The target was succinate dehydrogenase assembly factor 2 from Candidatus Legionella polyplacis, or possibly one domain of it: MINSILSKRYRKIKWRCRRGILELDLIFRKFVNNNISLLSNKQLFFFEILINYDDQVLFDWFMGYKFPSDKNIQNIIETININNFIYK

The starting binder was a 124-residue nanobody (VHH): QVQLVESGGGLVQAGGSLTLSCVASGRTSDILVTGWFRQAPGKEREFVAAISRSGGVTNYADSVKGRFTISRDDAKNTVYLQMNSLKPEETAVYYCAARDPSWLRSRLGGSFYWGQGTQVTVSS

Here is the predicted structure of the unmutated complex.
Amino acid sequence: MINSILSKRYRKIKWRCRRGILELDLIFRKFVNNNISLLSNKQLFFFEILINYDDQVLFDWFMGYKFPSDKNIQNIIETININNFIYK
Amino acid sequence: QVQLVESGGGLVQAGGSLTLSCVASGRTSDILVTGWFRQAPGKEREFVAAISRSGGVTNYADSVKGRFTISRDDAKNTVYLQMNSLKPEETAVYYCAARDPSWLRSRLGGSFYWGQGTQVTVSS
């Protein structure tokens, strides 16, 4: 039961991480492949909120052109950028 | 576009402390992450620590957690690595590395900006 629920949640996340902008697709694929099972409950919650934003909004945030007002969204963006810095 | 210069390396006895500095110049506002890697003779380069643009997120290799602290001073475009309780096996060349968004557009994979390295030698 619990493993089936978590597996379904991860499949939905992976599907939502496919993006129409190449840079975002690469950022999310790399992060999810290396980190999805290692995220805390809080990180996963904000990651799920993050991936519901539009591509242009996410692009501006990840590239550092604009900044989200919510500090939890800022934190998950920076966590993704650091983890993609660490892992191939 | 971005140049990184490390300093602060040297010889220290086991149990001692060193502070490494990484000064960035050029288009430093584009940097998203800065961090440190190290390479001991005959070994592959390994991750040590990283800090986000805002300074609000840090990450450390398990082997250095609790002993090393990464920090930044935005006014000086400088990232610091405070290394405490140093061990002889931490003898290595320490490299500052950074990434900006341009690595995302490379078909050959992302690349880092790298400094030239600073030697840290920890004697018994």

Residues are numbered sequentially along each chain, not by an antibody scheme. All structures and outcomes came from computation, and none was measured experimentally.

The site centred on a target helix bearing E78, I82, F85 and I86. The binder's V33, F37, A50, A97, R99 and F112 surrounded target F85, while its S52 and S54 hydrogen-bonded to target E78. CDR3 also reached the target's E23, I27 and M63, and CDR2 met a target loop at G64 and F67. This design served as the first lead.

## Candidate 1

With V33L, S54D and T58I, the design ranked far lower than the start. The binder's S54 had hydrogen-bonded to target E78 through both backbone and side chain. Aspartate lost these bonds and put one negative charge beside another, a plausible cost. L33 kept valine's partners, and I58 remained peripheral.

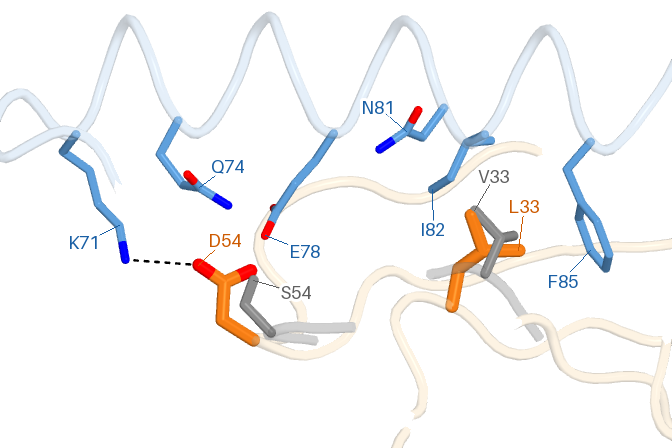
V33L and S54D near target E78, N81, I82 and F85, with old side chains gray, new ones orange and target residues blue. Each close-up shows one of several predicted models, with close polar atoms joined by dashes; some don't hold up in repeat predictions, and the text doesn't count them.

## Candidate 2

The swaps A98W, L104I and R105N were predicted to be advantageous, and this candidate became the current lead. I104 kept the target's E23 and I27 but left M63, which the binder's L32 now met. N105 lay against target E23 without arginine's salt bridge, and W98 only grazed target F85. These contacts did not explain the gain.

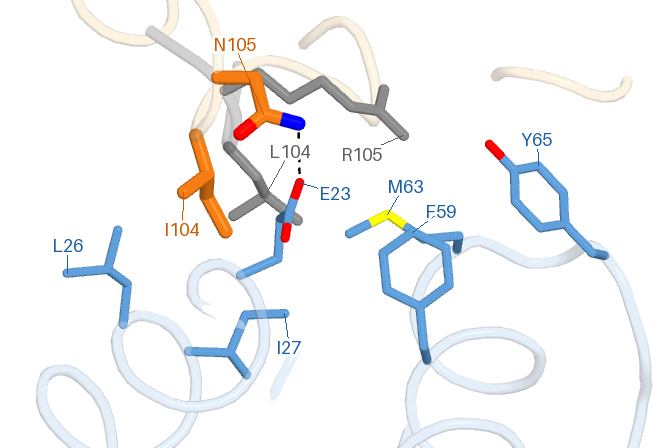
L104I and R105N beside target E23, I27 and M63.

## Candidate 3

Combining V57I, R99H and F112V gave a design that ranked lower than the current lead. H99 stayed on target F85 and removed the like-charge pairing with target K30, while I57 kept valine's contacts. V112, however, scarcely reached the target's F85, so losing phenylalanine's broad ring may have outweighed any electrostatic relief.

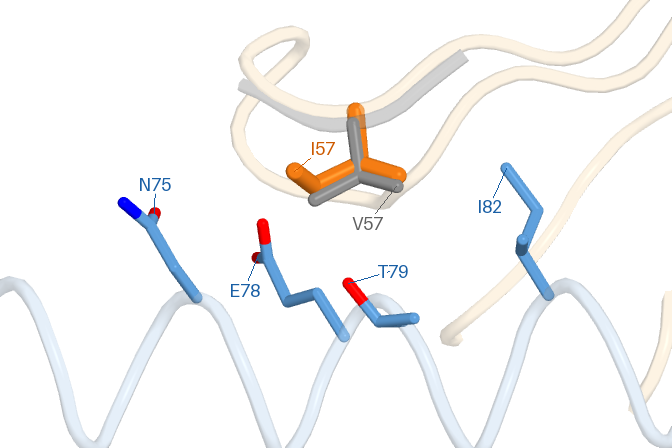
V57I beside target N75, E78, T79 and I82.

## Candidate 4

A candidate carrying A50V, R53Y, R99W and I104T was predicted to bind much more weakly. V50 gained target I86, W99 spread onto target N81 and N84, and Y53 remained on target F67. The smaller, polar T104 only brushed the target's E23, L26 and I27. Extra contacts evidently did not ensure a better fit.

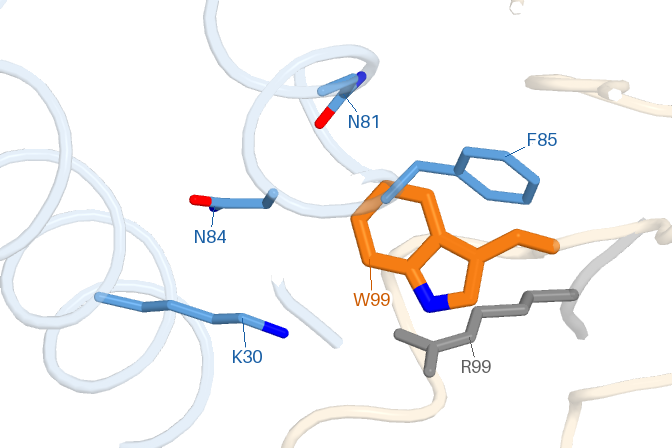
R99W among target K30, N81, N84 and F85.

## Candidate 5

G35N, N59V and R99G together ranked lower. V59 added target I82 to its contact with I86, and N35 was marginal. Glycine, having no side chain, left target F85 nearly untouched at binder position 99, and the binder's F37 and A50 lost that ring too. Poorer enclosure of it was a likely cost.

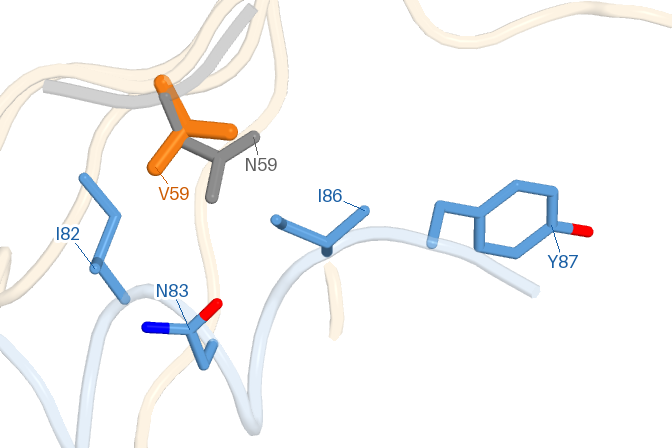
N59V beside target I82, N83 and I86.

## Candidate 6

The set S52I, R99L, N105H and F112V was predicted to be very damaging. Lacking a hydroxyl, I52 lost serine's hydrogen bond to target E78, and the binder's S54 lost its backbone bond there. V112 largely withdrew from target F85. L99 retained that ring and H105 hydrogen-bonded to target E23, apparently without compensating.

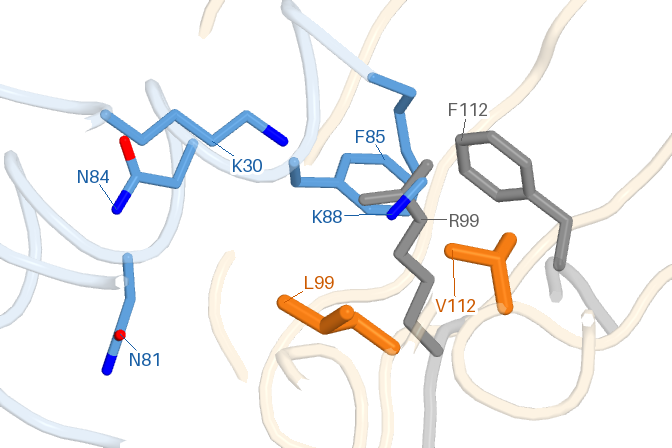
R99L and F112V near target K30, F85 and K88.

## Candidate 7

With W98A, R99I, N105R and S106A, the design ranked higher and became the current lead. Two of these swaps restored starting residues, leaving R99I, L104I and S106A as the changes carried forward.

I99 offered target F85 a nonpolar surface without placing a positive charge near target K30, which probably helped. The restored R105 lay against target M63 and hydrogen-bonded to target Y65. The binder's A97 regained target F85 and its P101 regained target M63, while A98 and A106 had little or no contact.

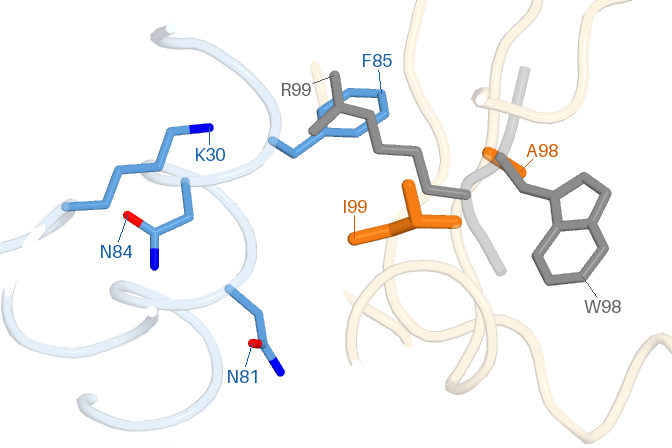
R99I and W98A near target K30, N81, N84 and F85.

## Candidate 8

R53K, S54D, I99V and R107L were predicted to be tolerated, ranking about level with the current lead, which was retained. K53 lost arginine's contacts with the target loop, and D54 again faced target E78 with a like charge. V99 held target F85, while L107 added target E23 to L22 and L26. Gains around CDR3 may have offset the losses, but S54D clearly did not always bring a lower rank.

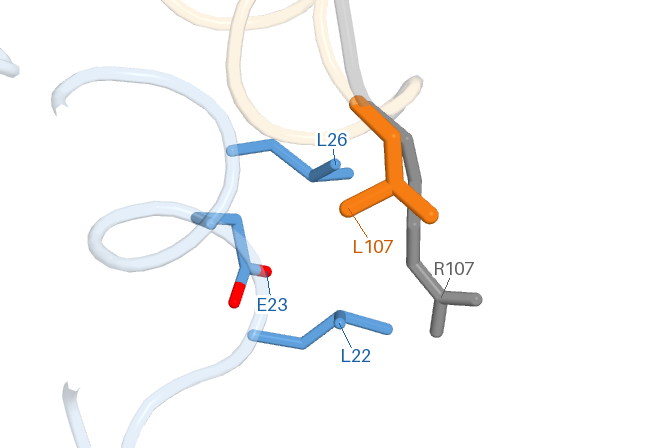
R107L beside target L22, E23 and L26.

## Candidate 9

The design with I99L, I104L, A106S and S111H ranked far lower. L99 still met target F85, but L104 lost isoleucine's contacts with target E23, I27 and M63. Neither S106 nor H111 engaged the target, and hydrogen bonds to target G64 and N83 disappeared. Leucine branches farther from the backbone than isoleucine, so these conservative swaps may have repositioned CDR3.

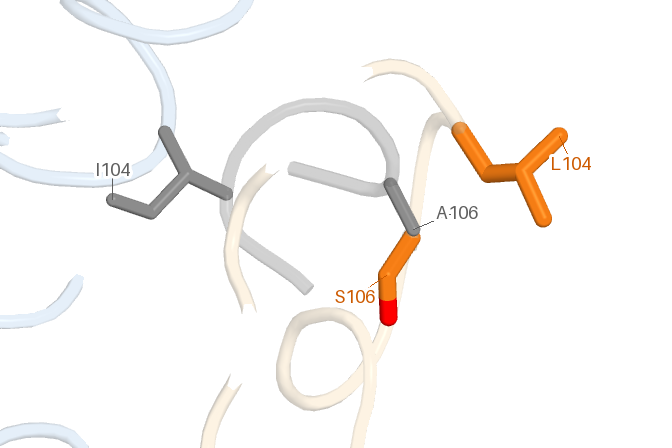
I104L and A106S, with the old binder laid onto the new pose and no target residue near enough to draw.

## Candidate 10

Weaker binding was predicted for S52H, R53S and N59K. H52 traded serine's hydrogen bond to target E78 for one to target N81, and the binder's S54 lost both its bonds to E78. S53 lost contact with the target loop, and K59 gave up the bond to target N83. The rearranged polar network appeared to be a poorer match.

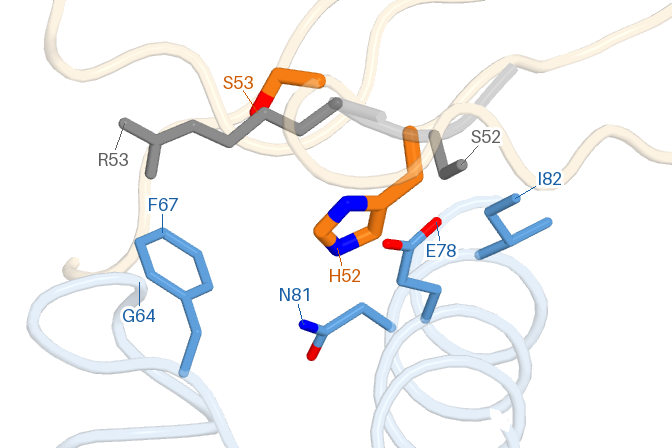
S52H and R53S near target G64, F67, E78 and N81.

## Candidate 11

S52Q, A97I and P101F ranked far lower, and the complex could not be modelled reliably. In the current lead, these binder positions had met the target's E78 and I82, its F85, and its M63 and Y65, respectively. All three swaps added bulk, so crowding was possible, but no new contacts could be assigned.

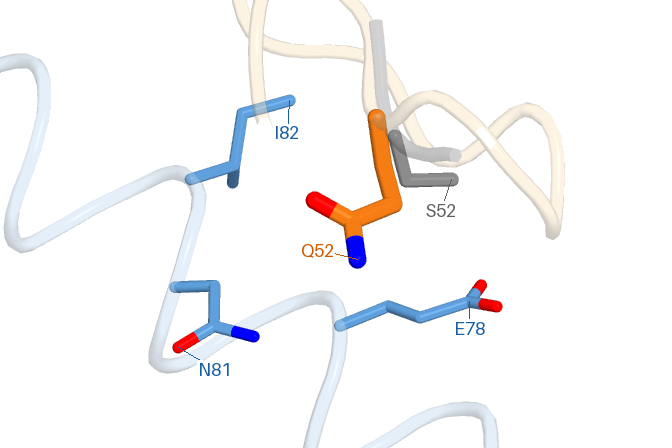
S52Q near target E78, N81 and I82.

## Candidate 12

The swaps I99R, I104L and F112P were predicted to be damaging. R99 brought back the positive charge near target K30, L104 kept target I27 and M63 but lost E23, and P112 left target F85. The result agreed with a preference for isoleucine at binder positions 99 and 104, although the lost aromatic ring could also have explained it.

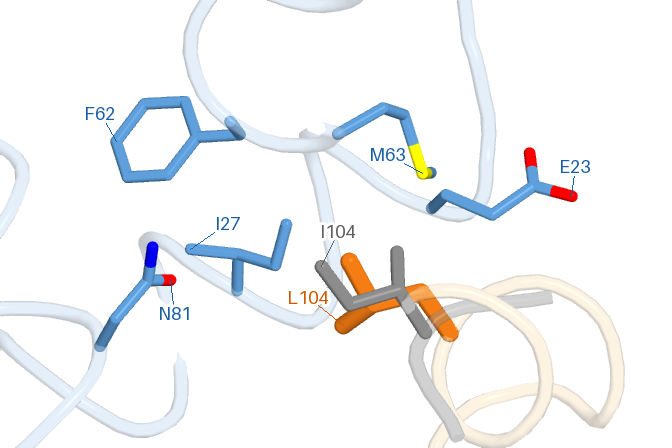
I104L beside target E23, I27 and M63.

## Candidate 13

A lower rank followed L32V, S54T and L108P. T54 preserved both hydrogen bonds to target E78, and V32 shed only faint contacts. The binder's L108 had rested on target L26, I27 and K30, and proline lost all three. That loss, perhaps with a change in loop shape, seemed the likeliest cause.

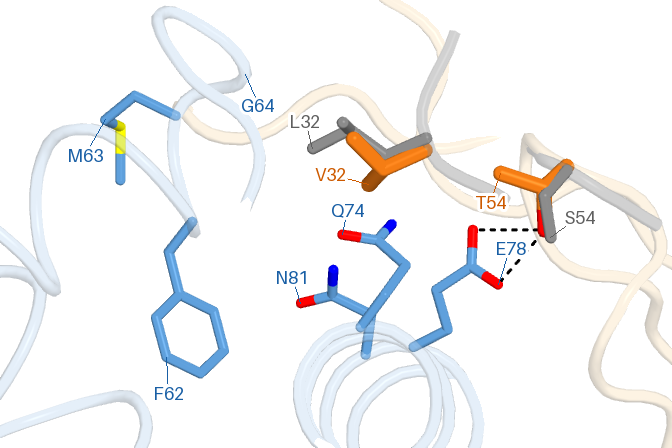
S54T and L32V near target M63, G64, E78 and N81.

## Candidate 14

I51Y, V57W, T58L and R107E were predicted to weaken binding greatly. The binder's V57 had fitted against target N75, E78, T79 and I82, whereas the much larger tryptophan kept only I82. E107 lost target L22 and L26, which suited arginine's longer aliphatic stem. Y51 and L58 made no lasting contact.

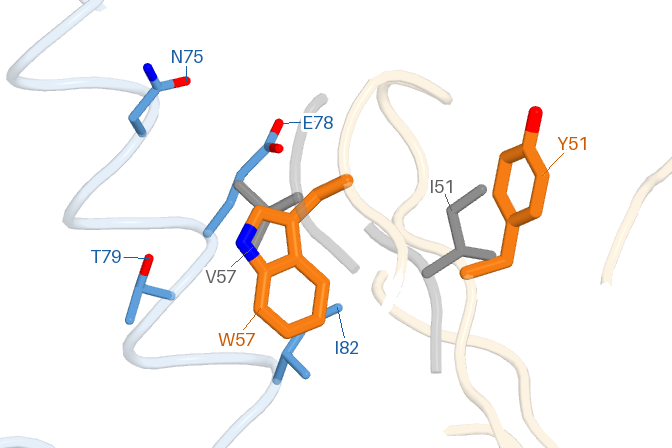
V57W and I51Y near target N75, E78, T79 and I82.

## Candidate 15

The combination of L32Y, I104F, S111Y and F112P ranked far lower. F104 kept only target I27 of isoleucine's three partners, suggesting that a flat ring fitted poorly there. P112 hardly reached target F85, and neither new tyrosine made substantial contact.

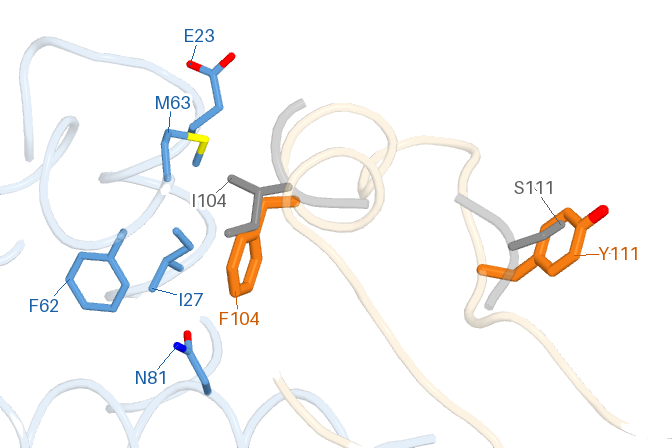
I104F and S111Y, shown with target E23, I27 and M63.

## Candidate 16

With R53W, I99L and I104L, the design was predicted to bind much more weakly. W53 stayed on target F67 but exchanged a hydrogen bond to the backbone of target G64 for one to E78. L99 kept target F85, and L104 lost target E23. As in candidate 9, the paired leucines accompanied a large drop, though again with other changes present.

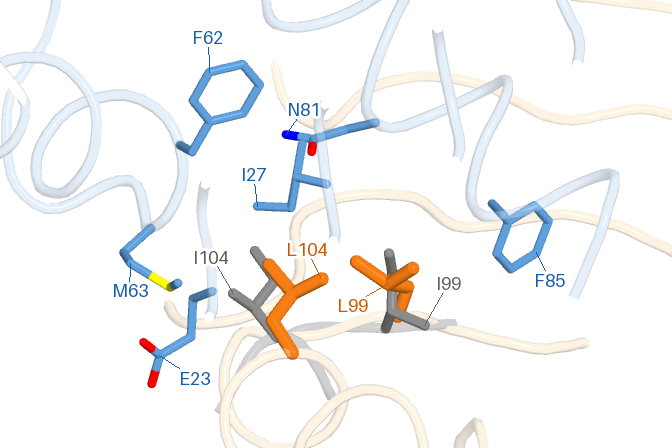
I104L and I99L near target E23, I27, M63 and F85.

## Candidate 17

R53A, L108M and F112Y left the ranking essentially unchanged, and the current lead stayed. A53 gave up the target's G64 and F67. Flexible M108 kept leucine's partners and added target N84, while Y112 stayed against target F85 and hydrogen-bonded to its backbone. Either the binder's R53 contributed little or these gains balanced its loss.

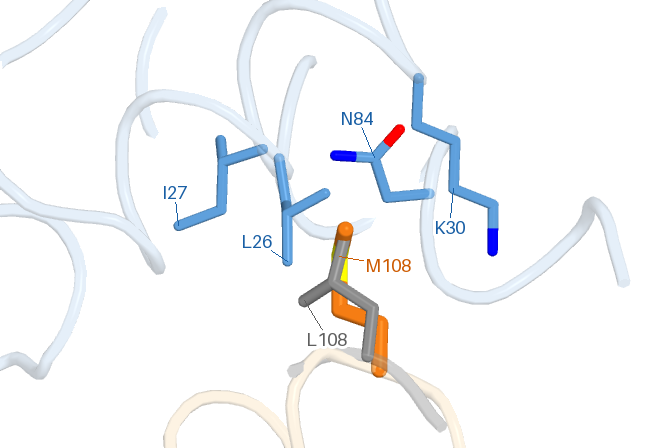
L108M beside target L26, I27, K30 and N84.

## Candidate 18

The swaps L32T, V57I and R107Q ranked far lower. T32 only brushed target N81, I57 lost target T79, and Q107 left target L22 and scarcely reached L26. The binder's R105 moved from target M63 and Y65 to a salt bridge with E23. That ion pair apparently did not make up for the lost nonpolar contact.

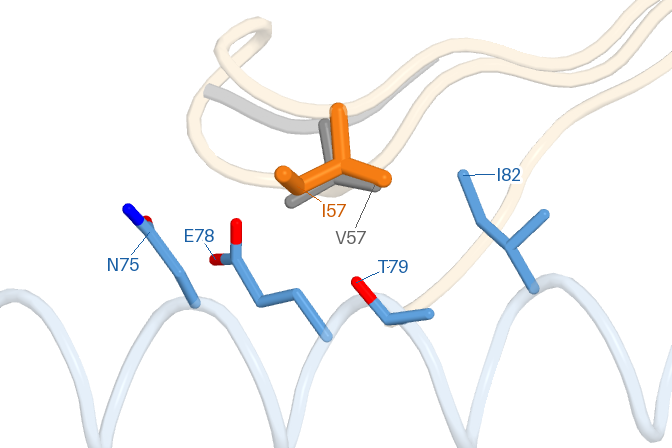
V57I against target N75, E78, T79 and I82.

## Candidate 19

A50R, I51P and F112L were predicted to be highly damaging, and no dependable binding arrangement emerged. The binder's A50 and F112 had both flanked target F85, while its I51 had grazed target I82. A long, charged arginine may not have fitted in alanine's place, and proline could have distorted the strand leading into CDR2.

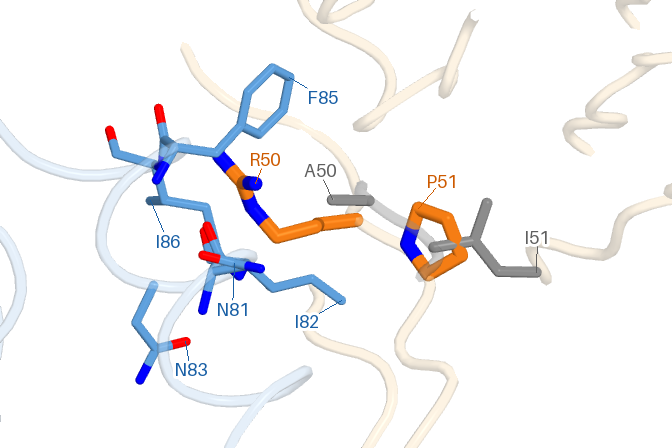
A50R and I51P, laid onto the earlier design's pose, near target I82, F85 and I86.

## The final design

Candidate 7 was the best overall: QVQLVESGGGLVQAGGSLTLSCVASGRTSDILVTGWFRQAPGKEREFVAAISRSGGVTNYADSVKGRFTISRDDAKNTVYLQMNSLKPEETAVYYCAAIDPSWIRARLGGSFYWGQGTQVTVSS

It differed from the start by R99I, L104I and S106A, ranked far higher, and had a confidently predicted interface. No swap was tested alone, so their individual contributions remained uncertain.

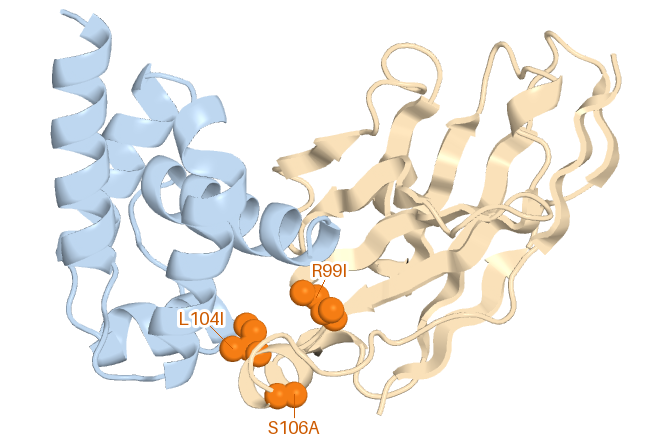
The final complex, with the target pale blue, the binder pale orange and the side chains that differ from the start as orange spheres.

## What the target wanted

The predictions favored a close, nonpolar enclosure of target F85, formed by the binder's V33, F37, A50, A97, I99 and F112, with its F47 against target I86. Binder position 99 did best with isoleucine, and valine appeared tolerable. Removing arginine's charge was not sufficient, since every candidate with leucine, histidine, tryptophan or glycine there ranked lower. Position 112 appeared to need an aromatic ring, either phenylalanine or tyrosine.

Against the target's L22, L26, I27 and M63, the predictions favored aliphatic surface from CDR3: isoleucine at 104, arginine or leucine at 107, and leucine or methionine at 108. A salt bridge from binder R105 to target E23 was not required.

Around target E78 and I82, compact binder residues were preferred, with S52 and S54 supplying hydrogen bonds and V57 lying along the helix. The binder's N59 added a bond to target N83, while its positions 53 and 54 allowed some variation. The predictions argued against extra bulk at binder positions 50, 52 and 57, aromatics at 53, shorter polar residues at 107, and proline at 108 or 112.